# Side-chain substitutions in a minibinder against the NLRP5 pyrin domain

A surface that mixes aromatic and aliphatic side chains with acids and exposed backbone poses a chemical problem: a binder must cover the nonpolar groups without stranding the polar ones. The site studied here was such a surface, on the pyrin domain of bovine NACHT, LRR and PYD domains-containing protein 5 (NLRP5). All structures and binding outcomes below came from computation rather than experiment.

Target sequence: MREAKIAPLSNYGLQWCFEQLGKEEFQTFKALLKEHASESAACSFPLVQVDRADAESLASLLHEHCRASLAWKTSTDIFEKMSLSALSEMARDEMKK

Starting 78-residue minibinder: QSALERQIILRRELMSMVLKSDKSNAEMLKLVIERIKASGAAEASKELIEAAKGAPDNQELAVIIYKSQKELEAKLAQ

This is the structural model for those sequences.
Amino acid sequence: MREAKIAPLSNYGLQWCFEQLGKEEFQTFKALLKEHASESAACSFPLVQVDRADAESLASLLHEHCRASLAWKTSTDIFEKMSLSALSEMARDEMKK
Amino acid sequence: QSALERQIILRRELMSMVLKSDKSNAEMLKLVIERIKASGAAEASKELIEAAKGAPDNQELAVIIYKSQKELEAKLAQ
Repeated sequence: MREAKIAPLSNYGLQWCFEQLGKEEFQTFKALLKEHASESAACSFPLVQVDRADAESLASLLHEHCRASLAWKTSTDIFEKMSLSALSEMARDEMKK
Repeated sequence: QSALERQIILRRELMSMVLKSDKSNAEMLKLVIERIKASGAAEASKELIEAAKGAPDNQELAVIIYKSQKELEAKLAQ
């Protein structure tokens, strides 16, 4: 059993960020993620699984297929493109970890 | 440390409330302050309340709350 008060924010942090998105915003994030993946050789996602993912599944996919720092960097860039400054700042701070 | 942890949890809750809402900045500021007072943390969160009043929109309001959380996390780590 893990105590969650100040637990590491890696997976919970990305899942939490995605949970703050409305339905349309979440779909936009997924679209930009797929676009980002097609432009980068650094991380290869199973794109069908991205389409079907909820917040928990998407966070797990990113951590499973990318190093944590890359998952957070990618998310930072996408949140910034979406003008979600709070989430972008949170993701940027986690990337620096 | 228990008090700091409760204040950190409050700030995460406030951020979620602000980020998920379609309410105006003025309405959100009112709700944020009401939630802080309801938690009994008004005096301990006085600086947060004053900073939040300066937020021009809900994105900046959420950033202000996030930065307040990070300050408390740094104190807890000491």

Initially, the binder's first helix placed Arg12 against target Tyr12, and Leu19 against target Trp16, Gln20 and Leu87. From its fourth helix, Gln59 hydrogen-bonded to the backbone of target Ser85 and Ala86, while Tyr66 lay against target Glu89, Met90 and Asp93. Each variant carried binder substitutions made in the best design so far and was compared with that design.

## The two contact helices and their scaffold

Changing arginines 11 and 12 to tyrosine gave a slight predicted improvement, and both substitutions were kept. Position 11 made no steady contact before or after. Binder Tyr12 reached beyond target Tyr12 to Ser10, Asn11 and Trp16, hydrogen-bonding to Trp16 and the Asn11 backbone. A ring with a polar tip plausibly suited this mixed patch, although its effect was not isolated.

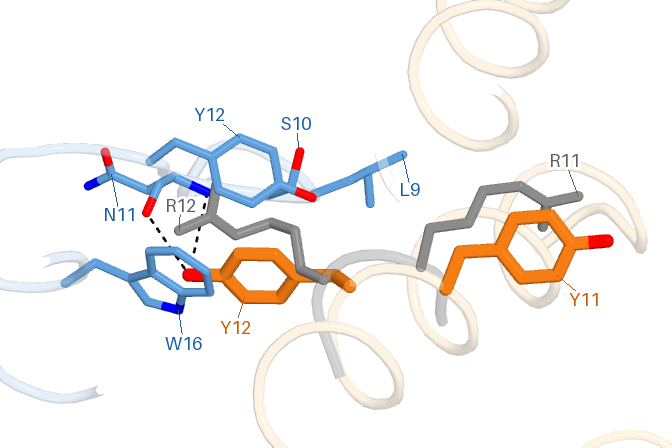
Arginines 11 and 12 to tyrosine, with old side chains gray, new ones orange and target Leu9 through Tyr12 and Trp16 blue. Only one of the repeated predictions is pictured each time, with dashes for its possible hydrogen bonds; the text counts only contacts that most of the models share.

Alanine 51 to serine, glutamate 71 to arginine and glutamate 73 to methionine raised predicted affinity and were carried forward. None of the new side chains steadily touched the target, and position 73 lost its hydrogen bond to target Ser10. The benefit may have been indirect: binder Lys70 formed salt bridges with target Glu89 and Asp93, while binder Lys67 released Glu89.

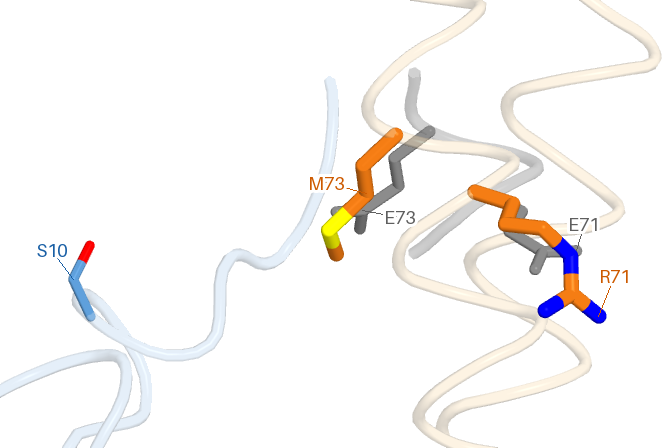
Glutamate 73 to methionine and glutamate 71 to arginine, with target Ser10.

In modelled binding, the variant with alanine 41 to glycine and glutamate 47 to lysine was severely impaired, yielding no reliable complex. Neither original residue steadily contacted the target, so contacts offered no explanation. Glycine may have loosened the third helix.

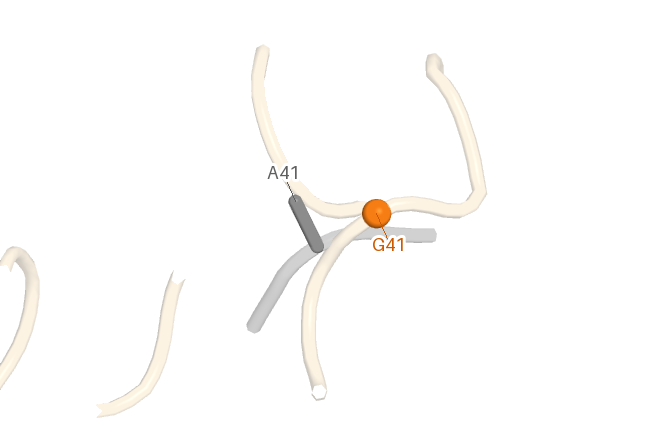
Alanine 41 to glycine, with no target residue near enough to draw.

With isoleucine 8 to tryptophan and lysine 70 to arginine, the binder was predicted to underperform the best design so far. Trp8 newly engaged target Leu9, and Arg70 preserved the lysine's salt bridges. However, binder Leu19 left target Leu87 and binder Gln59 lost its bond to target Ala86, which may have outweighed the additions.

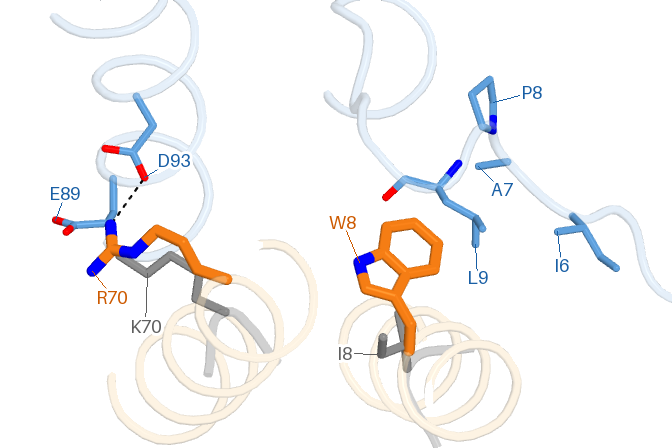
Isoleucine 8 to tryptophan and lysine 70 to arginine, with target Ile6 through Leu9, Glu89 and Asp93.

## The target's N-terminal segment and neighboring surface

Glutamine 1 to proline with glutamate 60 to lysine produced a loss of predicted affinity. Pro1 gained contact with target Ile6, while position 60 stayed out of contact. Binder Met15 lost target Met90, and binder Tyr66 and Lys70 lost target Glu89, suggesting a poor trade of central contacts for peripheral ones.

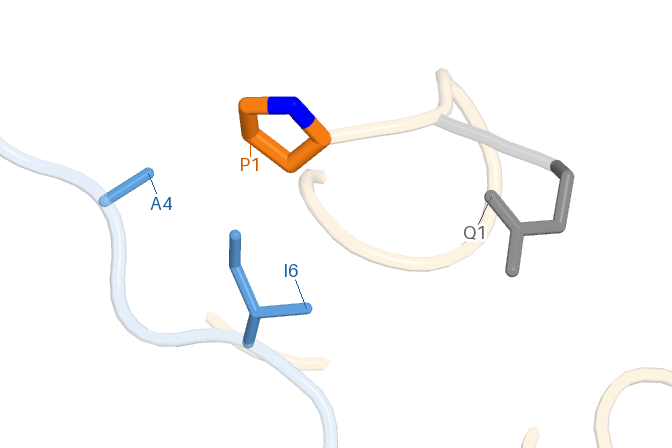
Glutamine 1 to proline near target Ala4 and Ile6, with the old binder overlaid on the new pose.

The computed consequence of glutamate 5 to tryptophan, arginine 6 to methionine and glutamine 59 to isoleucine was a large loss, with no credible binding arrangement. Of the original residues, only Gln59 had held the target steadily. An isoleucine side chain could not reproduce its hydrogen bonds to the target backbone, a possible cause.

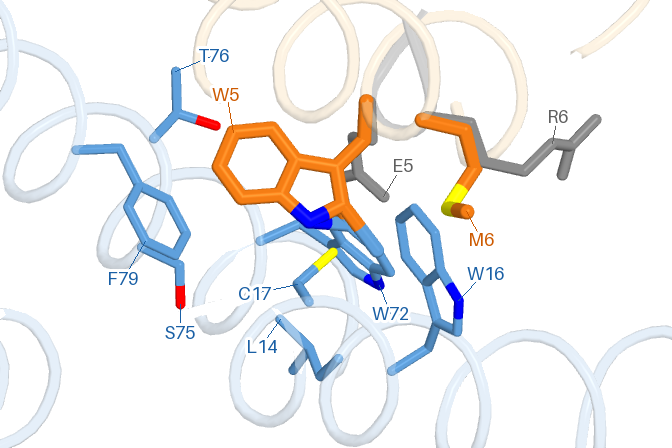
Glutamate 5 to tryptophan and arginine 6 to methionine, with the old binder overlaid on the new pose and target residues including Trp16, Trp72 and Phe79.

Glutamate 60 to lysine with leucine 76 to alanine gave a predicted impairment. Ala76 picked up target Ile6, but binder Met15 again lost target Met90, and binder Gln59 lost its bond to target Ala86. Both Lys60 variants thus fared worse, although neither tested it alone.

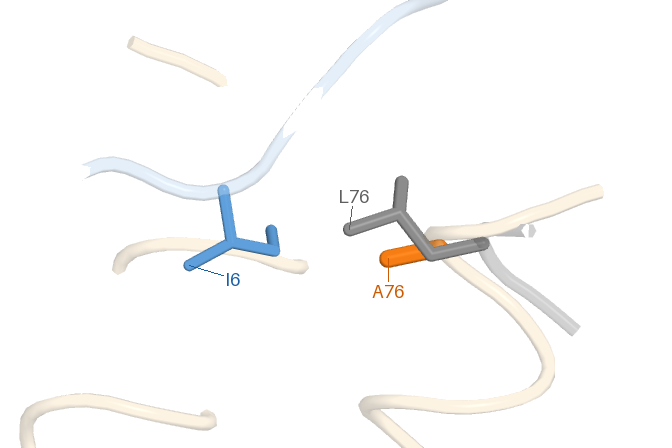
Leucine 76 to alanine, with target Ile6.

Glutamine 1 to phenylalanine with tyrosine 66 to valine sent predicted affinity sharply down, and the binder could not be placed reliably. Gln1 had made no steady contact, whereas Tyr66 had covered target Met90 and hydrogen-bonded to target Asp93. Valine lacked the reach and the hydroxyl for that role.

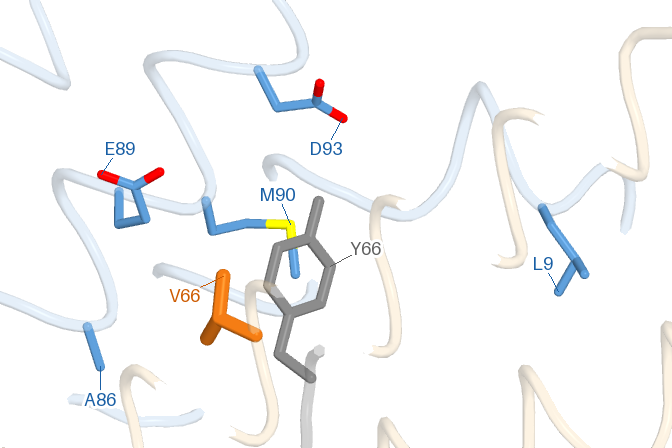
Tyrosine 66 to valine, with target Leu9, Ala86, Glu89, Met90 and Asp93.

## The aromatic patch

Modelled binding was greatly impaired by isoleucine 9 to tryptophan with tyrosine 12 to valine. In the best design so far, binder Tyr12 now only grazed target Pro8, Leu9 and Trp16. Val12 rested on target Leu9, and Trp9 newly engaged target Lys5, Pro8 and Leu9. The binder shifted, perhaps to accommodate the bulky indole, and its Leu19, Gln59 and Val63 lost their respective packing against target Leu87, Leu84 and Ala86.

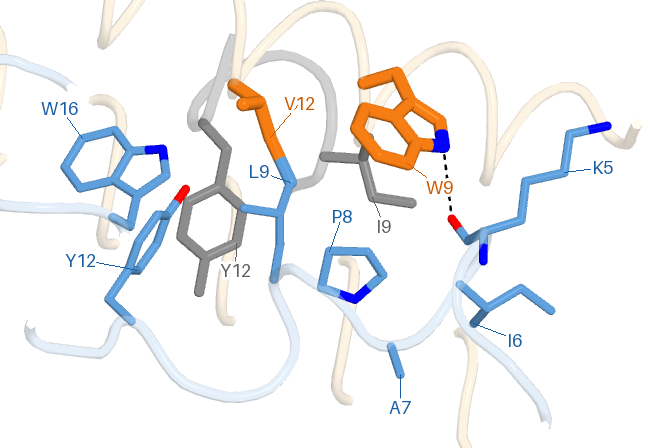
Tyrosine 12 to valine and isoleucine 9 to tryptophan, with target Lys5 through Leu9, Tyr12 and Trp16.

A binder carrying methionine 15 to leucine and leucine 76 to methionine probably fell short in predicted binding. Leu15 retained target Trp16 and Met90 and added target Tyr12, while Met76 reached target Leu9. Binder Lys67 replaced Lys70 at target Glu89. These contacts did not clearly explain a decline.

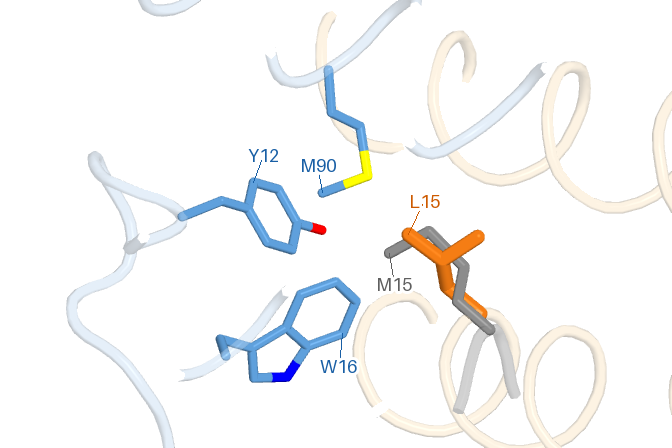
Methionine 15 to leucine, with target Tyr12, Trp16 and Met90.

Tyrosine 12 to phenylalanine, lysine 67 to histidine and leucine 76 to phenylalanine left predicted affinity near parity and were not adopted. Phe12 lay against target Ser10, Asn11, Tyr12 and Trp16, suggesting that a ring could occupy this patch without a hydroxyl. Phe76 reached target Leu9, and His67 hydrogen-bonded to target Glu89 as binder Lys70 lost its salt bridge there.

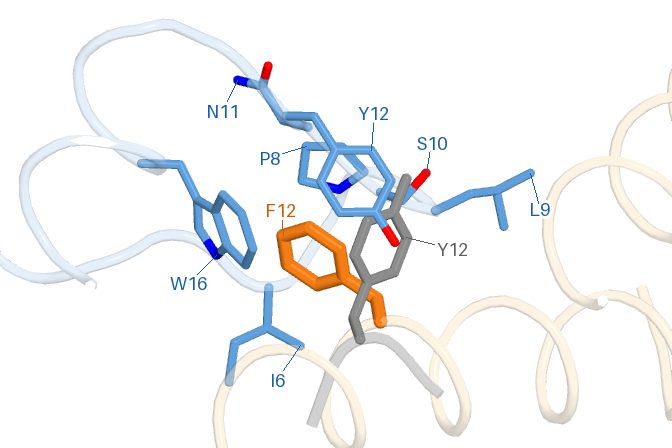
Tyrosine 12 to phenylalanine, with target residues including Ser10, Asn11, Tyr12 and Trp16.

## The target's helical face

For glutamine 1 to tyrosine, leucine 19 to threonine and tyrosine 66 to asparagine, the computed result was a large loss without a dependable complex. Leu19 had rested on target Gln20 and Leu87, and Tyr66 on target Glu89, Met90 and Asp93. Smaller polar residues probably covered these surfaces poorly.

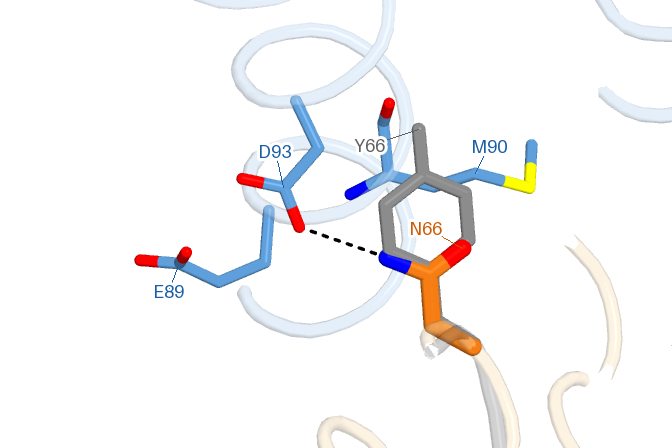
Tyrosine 66 to asparagine near target Glu89, Met90 and Asp93, with the old binder overlaid on the new pose.

Lysine 20 to arginine with glutamine 59 to asparagine gave a severe predicted impairment and left the binder's placement uncertain. Both substitutions conserved chemistry but altered shape. Asparagine may have been too short to reach the backbone of target Ser85 and Ala86, or arginine may have disturbed the packing against target Gln20.

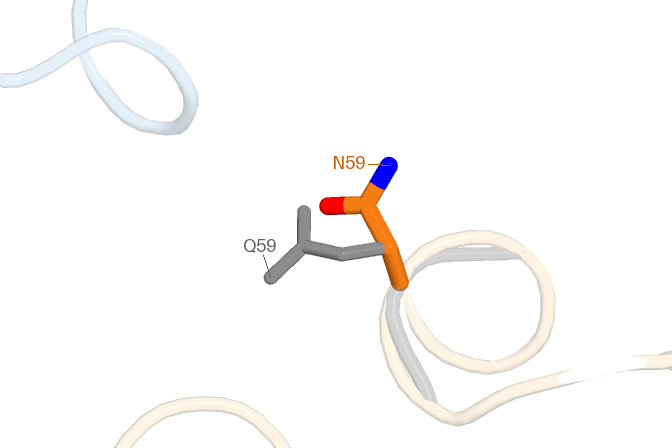
Glutamine 59 to asparagine, with the old binder overlaid on the new pose and no target residue near enough to draw.

Glutamate 5 to glutamine, leucine 19 to arginine and lysine 20 to leucine lowered predicted affinity steeply, and no convincing complex emerged. Leu19 and Lys20 had both lain against target Gln20, while Glu5 had no steady partner. Introducing a charge beside nonpolar target Leu87 was a plausible cause.

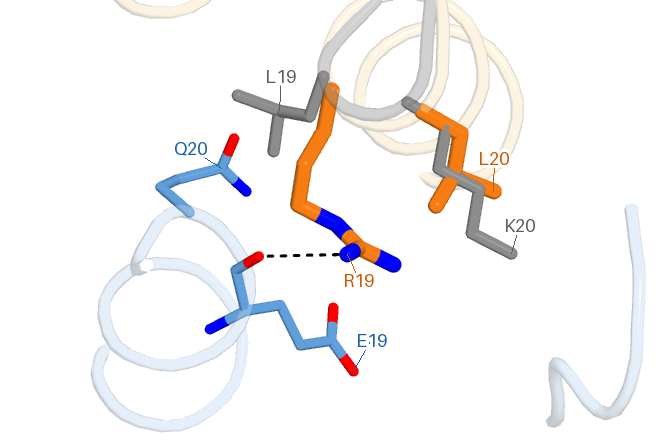
Leucine 19 to arginine and lysine 20 to leucine near target Glu19 and Gln20, with the old binder overlaid on the new pose.

## Around target Ser10, Tyr12 and Met90

Modelled binding of the variant with methionine 15 to isoleucine and glutamate 47 to glycine was improved, and both substitutions were kept. Ile15 added target Tyr12 to the existing Trp16 and Met90 contacts, while position 47 stayed out of contact. Binder Tyr66 and Lys70 released target Glu89. Leu15 had reached the same partners without evident benefit, so isoleucine's branching may have fitted better, though the accompanying substitutions differed.

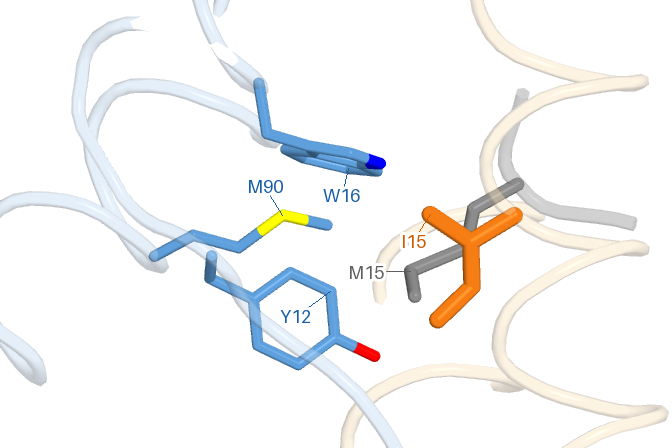
Methionine 15 to isoleucine, with target Tyr12, Trp16 and Met90.

With isoleucine 15 to methionine and methionine 73 to glutamate, the binder was expected to fall far behind the best design so far. Glu73 regained its hydrogen bond to target Ser10, but Met15 lost target Tyr12. Binder Leu19 also left target Leu87, and binder Lys70 left target Asp93, suggesting a wider loosening.

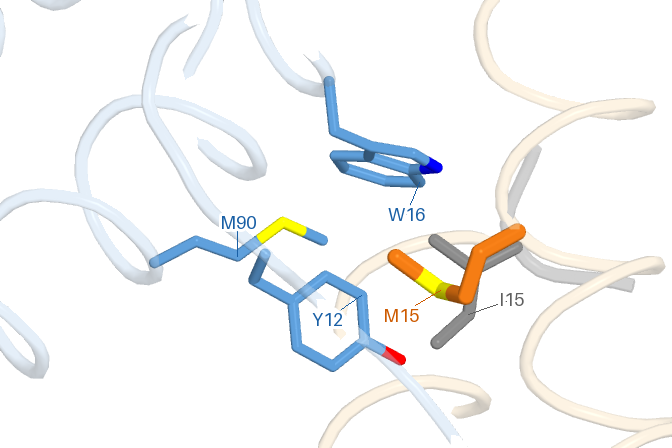
Isoleucine 15 to methionine, with target Tyr12, Trp16 and Met90.

Isoleucine 15 to methionine with arginine 71 to glutamate produced a large loss of predicted affinity. Here Met15 kept target Tyr12 but lost Trp16 and Met90, and binder Tyr12 lost its bond to the target Asn11 backbone. Position 71 remained out of contact. The shared reversion pointed to Ile15 as important without isolating it.

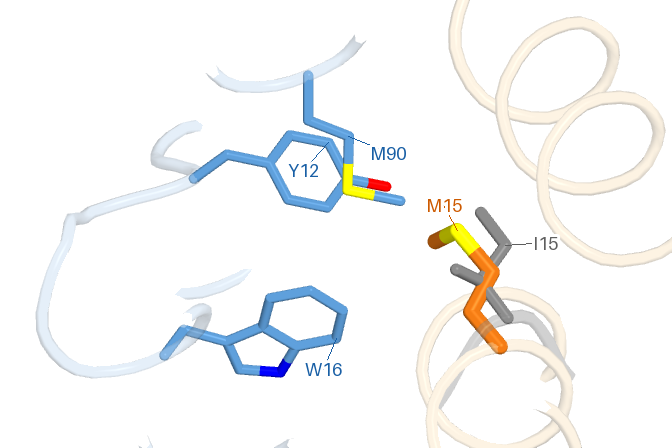
Isoleucine 15 to methionine in this variant, beside target Tyr12, Trp16 and Met90.

Glutamine 69 to alanine with arginine 71 to glutamate made little difference to computed binding and was not retained. Ala69 gave up hydrogen bonds to target Ser10 and Tyr12, while binder Ile8 and Ile9 moved from target Leu9 to Ile6. Neither those bonds nor Arg71 appeared essential, unless opposing effects cancelled.

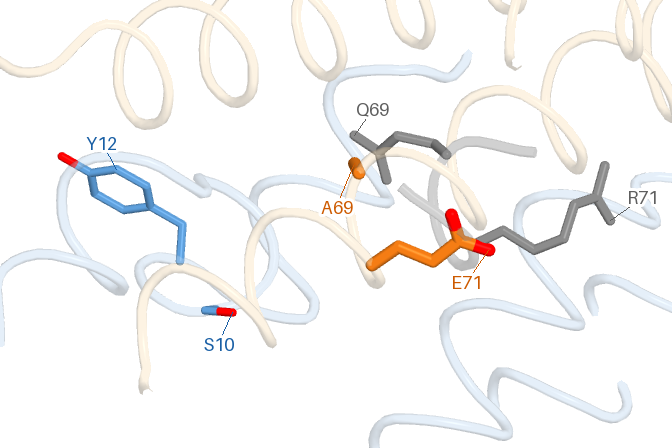
Glutamine 69 to alanine and arginine 71 to glutamate, with target Ser10 and Tyr12.

## The interface as a whole

The best design overall combined Tyr11, Tyr12, Ile15, Gly47, Ser51, Arg71 and Met73. Its interface was modelled with confidence, and its predicted binding far exceeded that of the starting design.

Final sequence: QSALERQIILYYELISMVLKSDKSNAEMLKLVIERIKASGAAEASKGLIESAKGAPDNQELAVIIYKSQKRLMAKLAQ

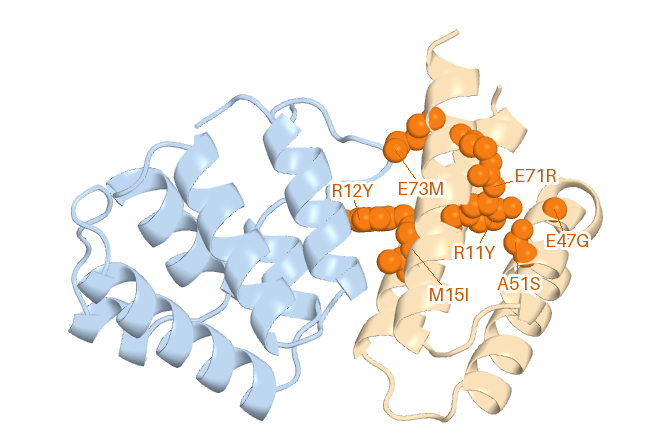
The final complex, with the target pale blue, the binder pale orange and side chains that differ from the start as orange spheres.

On the binder's first helix, the predictions favored an aromatic ring at position 12 against target Asn11, Tyr12 and Trp16, isoleucine at 15 against target Tyr12, Trp16 and Met90, and leucine at 19 against target Gln20 and Leu87. On the fourth helix, they favored glutamine at 59 for the backbone of target Ser85 and Ala86, tyrosine at 66 for target Met90 and Asp93, and a positive side chain at 70 beside that aspartate. Because substitutions came in groups, these preferences remained inferences.

The predictions disfavored variants that shrank the rings at binder positions 12 or 66, put polar or charged residues at 19, or replaced Gln59. New contacts with the target's N-terminal segment generally did not compensate for lost packing around target Leu87 and Met90.